# Fitting a minibinder to a Marinomonas glyoxalase-family protein

How does a small helical protein grip a surface where greasy side chains lie among exposed backbone groups? Covering the first sheds water favorably, but covering the second takes away their hydrogen-bond partners. That is the problem at this site on a glyoxalase/fosfomycin resistance/dioxygenase domain-containing protein from Marinomonas.

The target sequence: MSQHTVFVENLADATSYYQSVFGLQPKVGSESSEPTPSLSLSASGANKQGVSLLLVEDALAAMEATKVSHSMSAIEWHSAQFWEDYHAFSGFGVVFESLPNEQAQHKQVTFMDAYGVHWQLIATE

The starting 64-residue binder: QNYYSEEQLEELRKVLFALAEASEPNPELFEEFKLLIEKYGFSRREIRELMREYWRSKLARAAQ

Predicted starting complex, target first:
């Protein structure tokens, strides 16, 4: 399971975002101030997603990240209730990159979050 | 300095917010959103800031 690095302008704001929108939680003991402030977040609870993000507070790096289309694949978000999760993510203002694909064996849609991370919401059933 | 007018940004904000408030996928609104981004050349940075604006406004409404 690889960790995704996200460069952000304000670590506290980004942590709050990922906790609220994705339910991610800080990993105990992962906070660092050197070379710049950083914190690891991961999914927890019964419906583990296998998601791990390293948030790094670096405004210059965050700006540089906006200049490239992408440098990583979409992170999978597995959902037992696809439309409920779709609606929840939509209500937090994520940008869906397409209409949901309902013709595949598992419903799926990709979206971008407010920090430019790409996700794939995919139905488990 | 912005490379677009306040009126153009307001147009994008309204469409993004309407998409976020939709109860189901809206193909027409989705296409309008994509066309506005192409038409005015909004960067990923501006889109991300609008997404954060929406999220913060949603939290503020929920707290009331």
């Amino acid at each position: 399971m690889s960790q995704h690095t996200v460069f952000v302008e304000n670590l506290a704001d980004a942590t709050s975002y990922y906790q609220s929108v994705f339910g991610l939680q800080p990993k105990v003991g992962s906070e660092s101030s050197e070379p710049t402030p950083s914190l690891s977040l991961s999914a927890s609870g019964a419906n583990k997603q296998g998601v791990s993000l390293l948030l790094v507070e670096d405004a210059l790096a965050a700006m540089e990240a906006t200049k490239v289309s992408h440098s990583m694949s979409a992170i999978e978000w597995h959902s037992a209730q696809f439309w409920e999760d779709y609606h929840a993510f939509s209500g937090f203002g994520v940008v869906f990159e397409s209409l949901p694909n309902e013709q595949a064996q598992h419903k799926q849609v990709t979206f971008m979050d407010a920090y430019g991370v790409h996700w794939q919401l995919i139905a488990t059933e | 300095q912005n490379y677009y007018s306040e009126e153009q940004l307001e147009e994008l904000r309204k469409v993004l917010f309407a998409l976020a408030e939709a109860s189901e996928p809206n193909p027409e609104l989705f296409e309008e959103f994509k066309l506005l981004i192409e038409k005015y050349g909004f960067s990923r940075r501006e889109i991300r800031e609008l997404m954060r604006e929406y999220w913060r406004s949603k939290l503020a409404r929920a707290a009331q």

Every structure and effect here comes from comparing computed models, with nothing measured. All substitutions are in the binder, and each mutant is judged against the parent, the best design so far.

## 1. Trp55→Phe

Trp55, in the binder's third helix, rests against target Ser16, Tyr17, Ser20 and Phe92. Should we expect Phe to leave binding intact, or change it?

The prediction is a large change for the better, and this mutant becomes the parent. Phe55 trades Ser16 for Val21 and keeps the other partners. The smaller ring may settle more easily here, at least in this design.

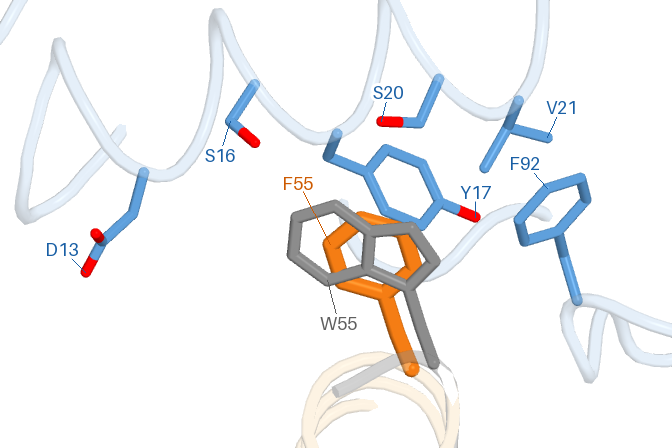
Trp55→Phe beside target Tyr17, Ser20, Val21 and Phe92, with the old side chain gray, the new one orange and target residues blue. In every panel, a dashed line is a polar contact in that particular model; the description keeps to bonds found in a majority of the models.

## 2. Met51→Gln

Met51, one turn earlier, lies against target Val94, Val95, Asp113 and Ala114. If we introduce Gln, should the binder improve?

Yes, improvement is expected, and we keep it. Gln51 still touches Val95 and Ala114 and now hydrogen-bonds to the target backbone at Gly93 and Met112. Its amide probably satisfies polar groups that methionine could only cover.

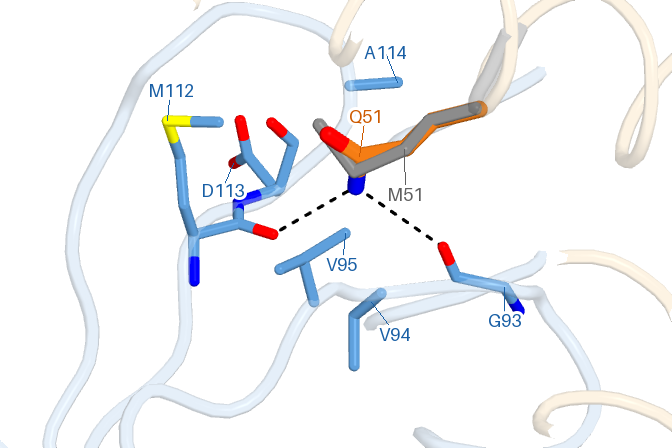
Met51→Gln among target Gly93, Val95, Met112 and Ala114.

## 3. Arg44→Lys + Gln51→Asn + Leu59→Lys

Gln51 holds those backbone bonds, while Arg44 grazes target Ser69, Met112 and His118, and Leu59 grazes target Ser16. True or false: this mutant and the parent bind about equally?

False; predicted binding is far worse, with no reliable placement on the target. Asn may be too short to reach glutamine's partners, though the substitutions are not separated here.

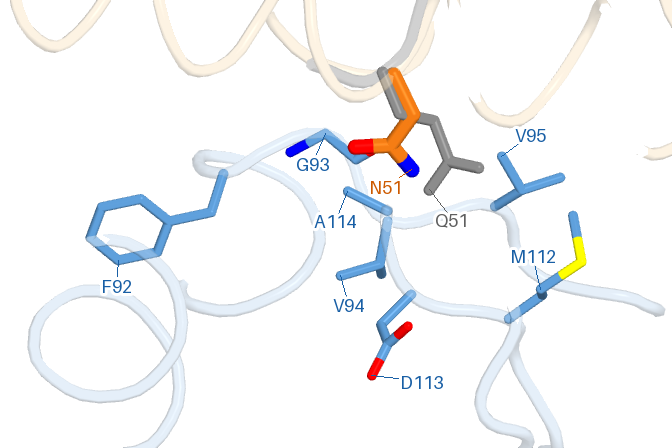
Gln51→Asn near target Gly93, Met112 and Asp113.

## 4. Leu16→Phe

Leu16, in the binder's first helix, only brushes target Gly93 and Val95. What affinity change should we expect from Phe?

None to speak of, so the parent stays. The ring does pack against both residues, a reminder that closer contact need not bring a gain.

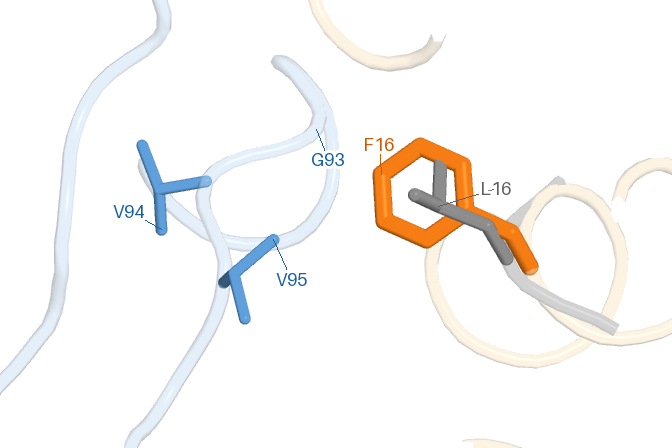
Leu16→Phe beside target Gly93 and Val95.

## 5. Leu16→Asp

Take the same leucine, at the edge of target Gly93 and Val95. Would Asp preserve binding or alter it?

It is predicted to make binding far worse. Asp16 finds no steady target contact. Since Leu and Phe both serve, the likely trouble is a charge in greasy surroundings, perhaps unsettling the binder's own fold.

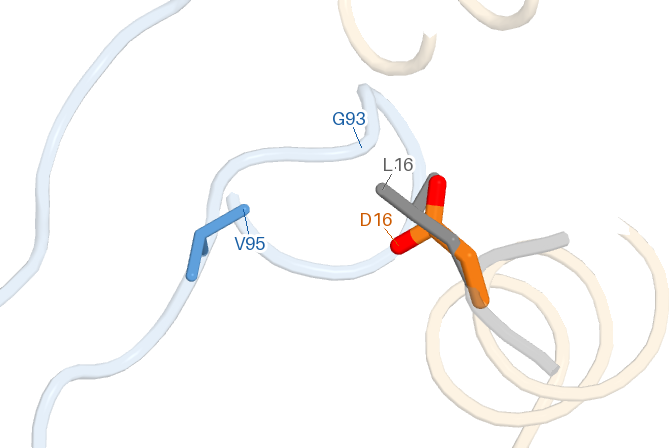
Leu16→Asp with target Gly93 and Val95.

## 6. Ala20→Thr + Arg45→Lys + Arg52→Val

Binder Ala20 skims target Ser90, Gly91 and Gly93, and Arg45 leans on Met63 and Thr66. Arg52 pairs with target Glu9, bonds to the Ala114 backbone and touches Tyr115. Should these replacements help?

No, expect a steep decline; the model cannot place this mutant with confidence. Valine cannot reproduce arginine's polar bonds, and both Thr and Val branch near the backbone, which helices dislike. Any of the three could be responsible.

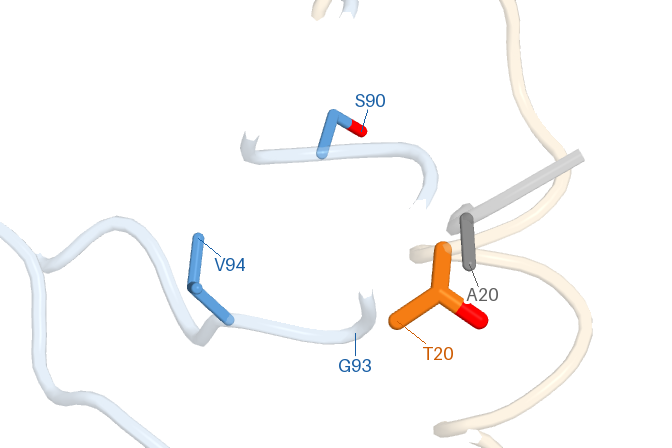
Ala20→Thr near target Ser90, Gly93 and Val94.

## 7. Glu24→Ser

Glu24, in a binder loop, hardly reaches target His87. Is it true that the Ser mutant and the parent bind about equally?

True, by prediction, and the parent stays. Ser24 is just as marginal, suggesting that the charge contributes little.

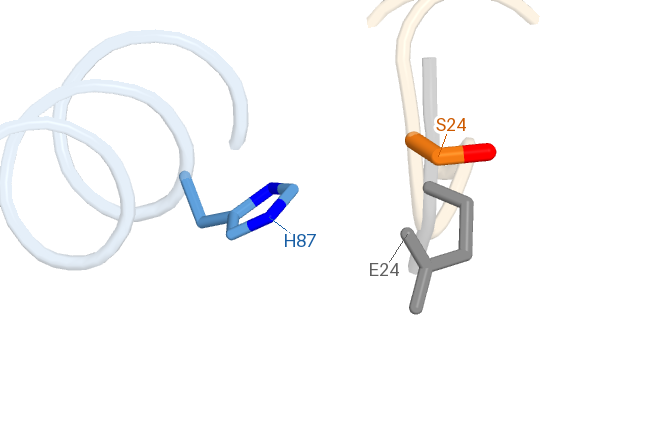
Glu24→Ser beside target His87.

## 8. Arg48→Leu + Tyr54→Lys

In the third helix, Arg48 lies across target Thr66, Ala114, Tyr115 and Gly116, and Tyr54 covers target Phe92 and Gly93. What is the expected affinity change?

An increase, and both substitutions carry forward. Leu48 exchanges Thr66 for Met112, while Lys54 stays on Gly93 and bonds to the Gly91 backbone. The binder's backbone also gains bonds to target Ser90 and His87, although Arg52 loses its salt bridge. The binder may be better seated overall, but neither substitution can claim the credit alone.

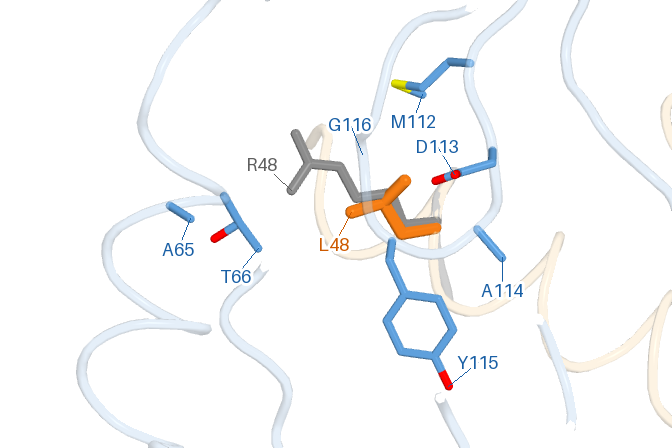
Arg48→Leu against target Met112, Ala114, Tyr115 and Gly116.

## 9. Ile47→Val + Lys54→Leu + Phe55→Glu

Ile47 lightly touches target Val95 and Met112, Lys54 bonds to the Gly91 backbone, and Phe55 nestles among target Tyr17, Ser20, Val21 and Phe92. Does binding stay as it is, or change?

The model has it changing greatly for the worse, with no dependable bound arrangement. Glu55 is the chief suspect, since it would bring a charge into a largely hydrophobic patch, but it is not tested alone.

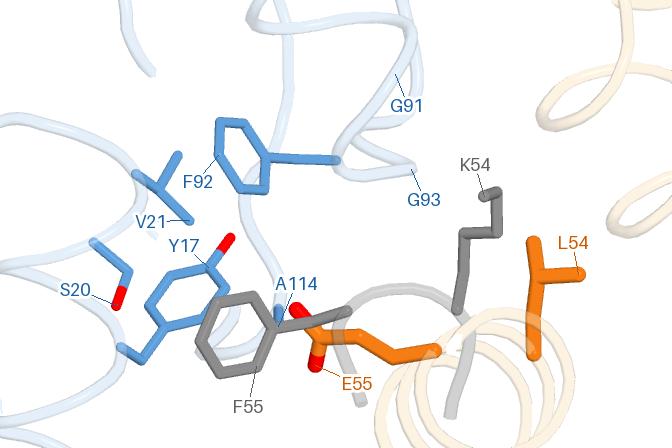
Phe55→Glu + Lys54→Leu near target Tyr17, Val21, Gly91 and Phe92.

## 10. Pro27→Tyr + Arg44→Met + Lys54→Ile

Pro27, in the second helix, touches target Leu99. Arg44 now meets target Thr66 and bonds to the Gly116 backbone, and Lys54 bonds to that of Gly91. Should we expect improvement?

No meaningful change is predicted, so the parent stands. Tyr27 adds a bond to the target's Pro100 backbone, Met44 rests on Thr66 and Met112, and Ile54 keeps Gly93. The bonds from 44 and 54 are either dispensable or compensated.

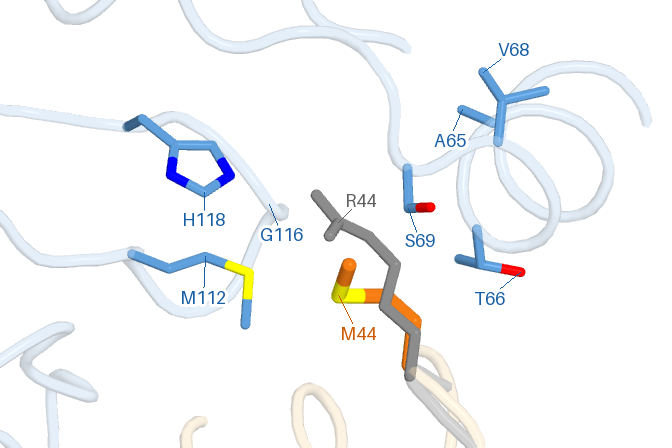
Arg44→Met beside target Thr66, Met112 and Gly116.

## 11. Leu16→Met + Gln51→Glu

Leu16 still brushes target Gly93 and Val95, while Gln51 now bonds to the backbone of Gly93, Met112 and Asp113. Would you accept that mutant and parent bind about equally?

You should not; the mutant is predicted to bind worse. Met16 only grazes Val95, and Glu51 swaps glutamine's bonds for a bond to the target's Ala114 backbone. A carboxylate cannot donate to backbone carbonyls and may be repelled by Asp113, though Met16 could share the blame.

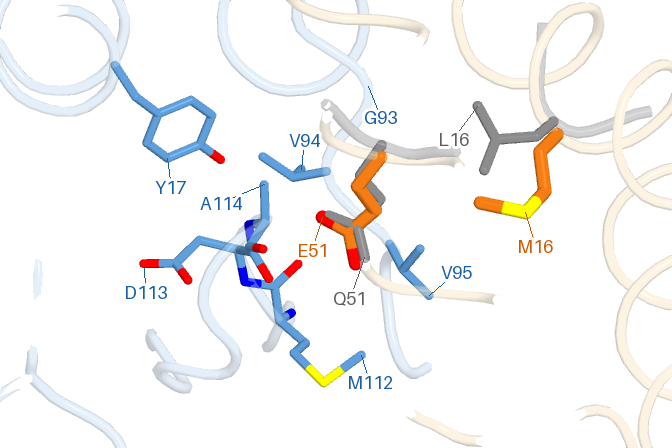
Gln51→Glu + Leu16→Met near target Gly93, Val95, Asp113 and Ala114.

## 12. Arg44→Lys

Arg44 touches target Thr66 and bonds to the Gly116 backbone. What should Lys alone do to affinity?

Next to nothing, the model says, and we keep Arg. Lys44 holds Thr66 without the bond. This points toward the other substitutions in mutant 3, although that had an earlier parent.

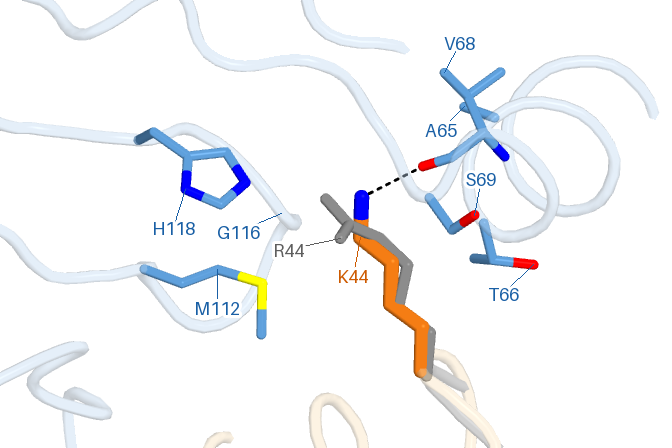
Arg44→Lys near target Thr66 and Gly116.

## 13. Leu48→Ile

Leu48 sits on target Met112, Ala114, Tyr115 and Gly116. Will its isomer leave binding intact, or shift it?

Predicted binding is intact, and Leu stays. Ile48 meets Thr66, Ala114 and Gly116, and binder Arg52 regains its salt bridge to target Glu9 without net benefit. The patch seems to accept either shape.

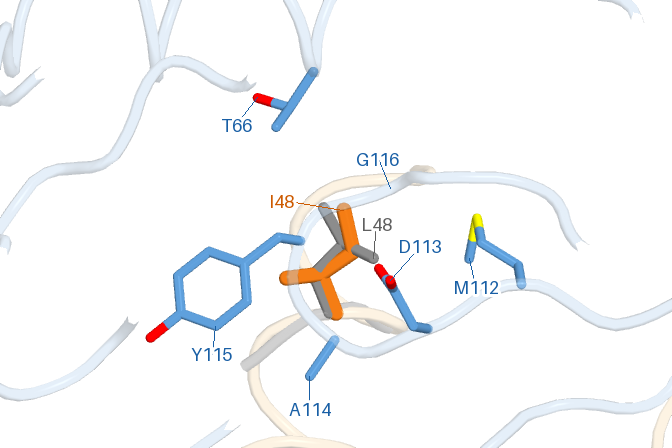
Leu48→Ile among target Thr66, Ala114 and Gly116.

## 14. Leu48→His

Suppose a polar ring replaces that leucine, over the same stretch from target Met112 to Gly116. Should the binder improve?

No, expect about the same, so the parent remains. His48 touches just Met112 and Ala114. Evidently a strictly greasy side chain is not required.

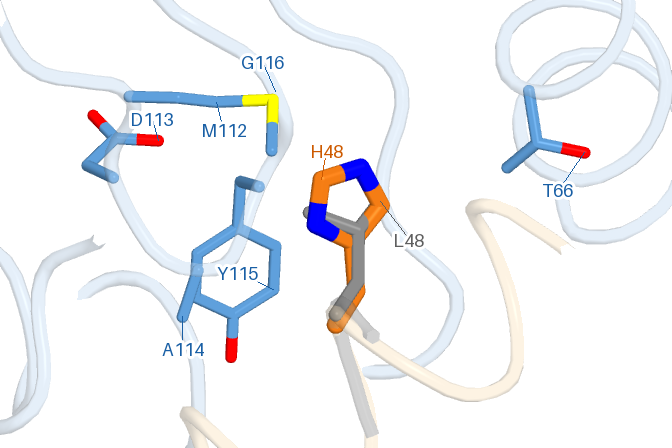
Leu48→His beside target Met112 and Ala114.

## 15. Phe33→Tyr

Phe33, in the second helix, presses on target Val95. True or false: with Tyr, binding is about equal?

False; the mutant is predicted to bind far worse. Tyr33 still touches Val95, but binder Ala20, Gln51 and Lys54 lose their bonds to target Ser90, Gly93 and Gly91, respectively. Perhaps the hydroxyl lacks room or a partner and displaces its neighbors.

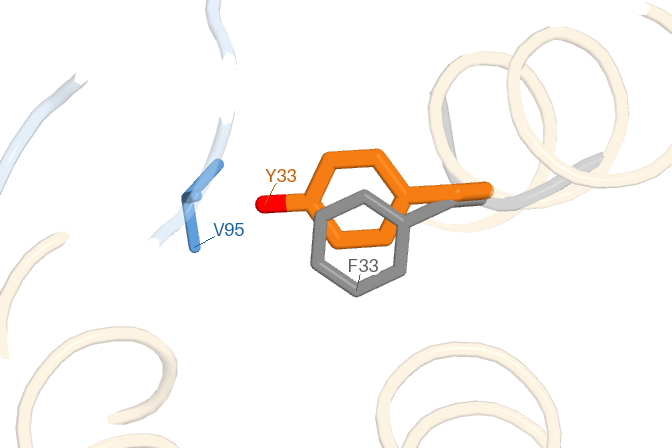
Phe33→Tyr against target Val95.

## 16. Leu16→Phe + Ser23→Pro + Lys58→Thr

Leu16 skims target Gly93 and Val95, loop residue Ser23 bonds through its backbone to target His87, and Lys58 lies on target Gly91 and Phe92. How should affinity respond?

With a predicted increase, making this the parent. Phe16 packs on Gly93 and Val95, Pro23 keeps the His87 bond, and Thr58 adds a bond to the Gly91 backbone. Phe16 alone made no difference earlier, so a stiffer loop or the new bond may matter, but neither is isolated.

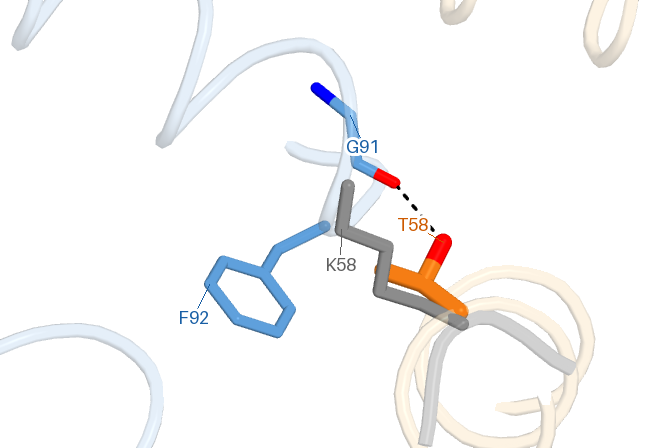
Lys58→Thr beside target Gly91 and Phe92.

## 17. Phe55→Trp

Phe55 contacts target Tyr17, Ser20, Val21 and Phe92. Should restoring Trp leave binding intact, or change it?

Binding is expected to stay intact, and Phe remains. Trp55 exchanges Val21 for Ser16 and now hydrogen-bonds to Ser20. Phenylalanine's early advantage apparently depends on the rest of the binder.

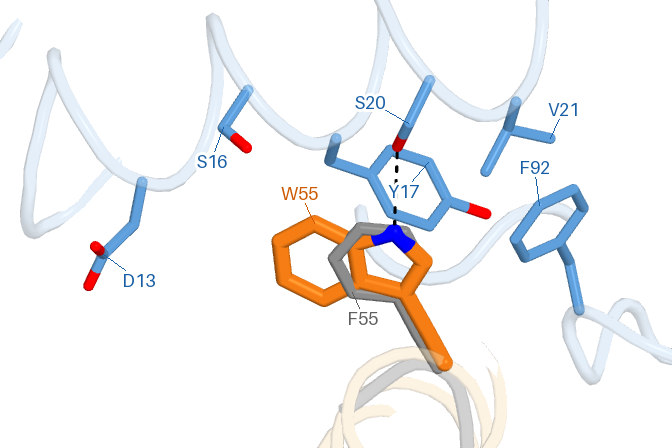
Phe55→Trp among target Ser16, Tyr17, Ser20 and Phe92.

## 18. Arg44→Asn

Arg44 still bonds to the target's Gly116 backbone. If we shorten it to Asn, should we expect a gain?

No, the prediction hardly moves, and Arg stays. Asn44 merely grazes target Thr66 and Met112, suggesting that neither the charge nor the bond is needed.

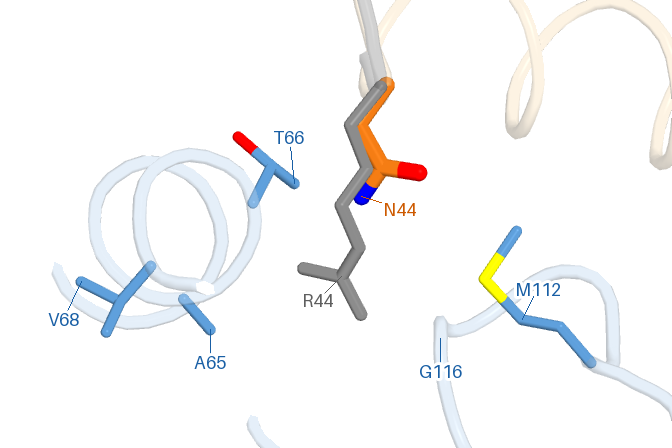
Arg44→Asn near target Thr66, Met112 and Gly116.

## 19. Arg44→His

Now His replaces the arginine that reaches target Gly116. Is it fair to say that mutant and parent bind about equally?

Yes, they are predicted to be about equal, and the parent holds. His44 rests on target Thr66, Ser69 and Met112, again suggesting a permissive position.

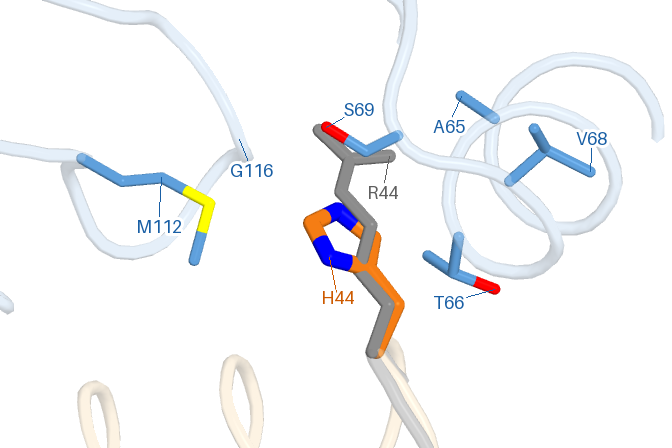
Arg44→His beside target Thr66, Ser69 and Met112.

## What does this target want?

The best design is mutant 16, carrying Leu16→Phe + Ser23→Pro + Arg48→Leu + Met51→Gln + Tyr54→Lys + Phe55 in place of Trp + Lys58→Thr. It is predicted to bind far better than the start, with a confidently modelled interface.

Its sequence: QNYYSEEQLEELRKVFFALAEAPEPNPELFEEFKLLIEKYGFSRREILELQREKFRSTLARAAQ

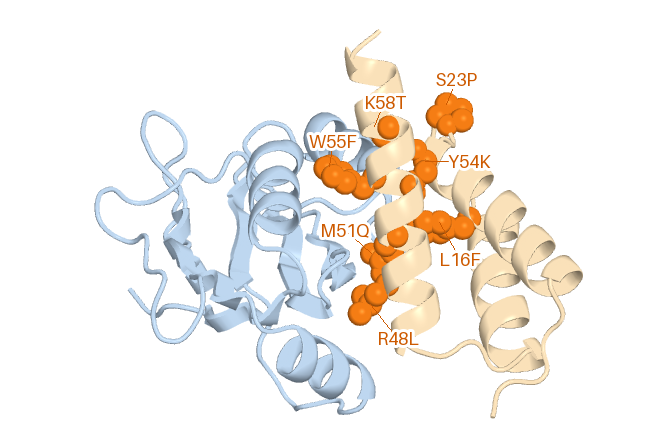
The final complex, with the target pale blue, the binder pale orange and side chains that differ from the start as orange spheres.

The predictions favor a third helix that combines packing with hydrogen bonds to the target's backbone. Binder position 51 suits Gln, whose neutral amide reaches Gly93, Met112 and Asp113. Position 55 suits an aromatic ring against target Tyr17 and Phe92. Arg52 bonds to the target backbone at Ala114, and Lys54 and Thr58 at Gly91, though their individual worth is unresolved.

Over target Val95, the models favor Phe at binder position 33 and Leu or Phe at 16. Binder Pro25, Pro27 and Phe30 extend the packing across target Trp83, Tyr86 and Phe96 to Pro100. Positions 24, 44 and 48 tolerate variety.

The clearest things to avoid are Asp at 16 and Tyr at 33. Asn or Glu at 51, Glu at 55 and the set containing Val at 52 also fare poorly in the predictions, though each is seen only alongside other substitutions.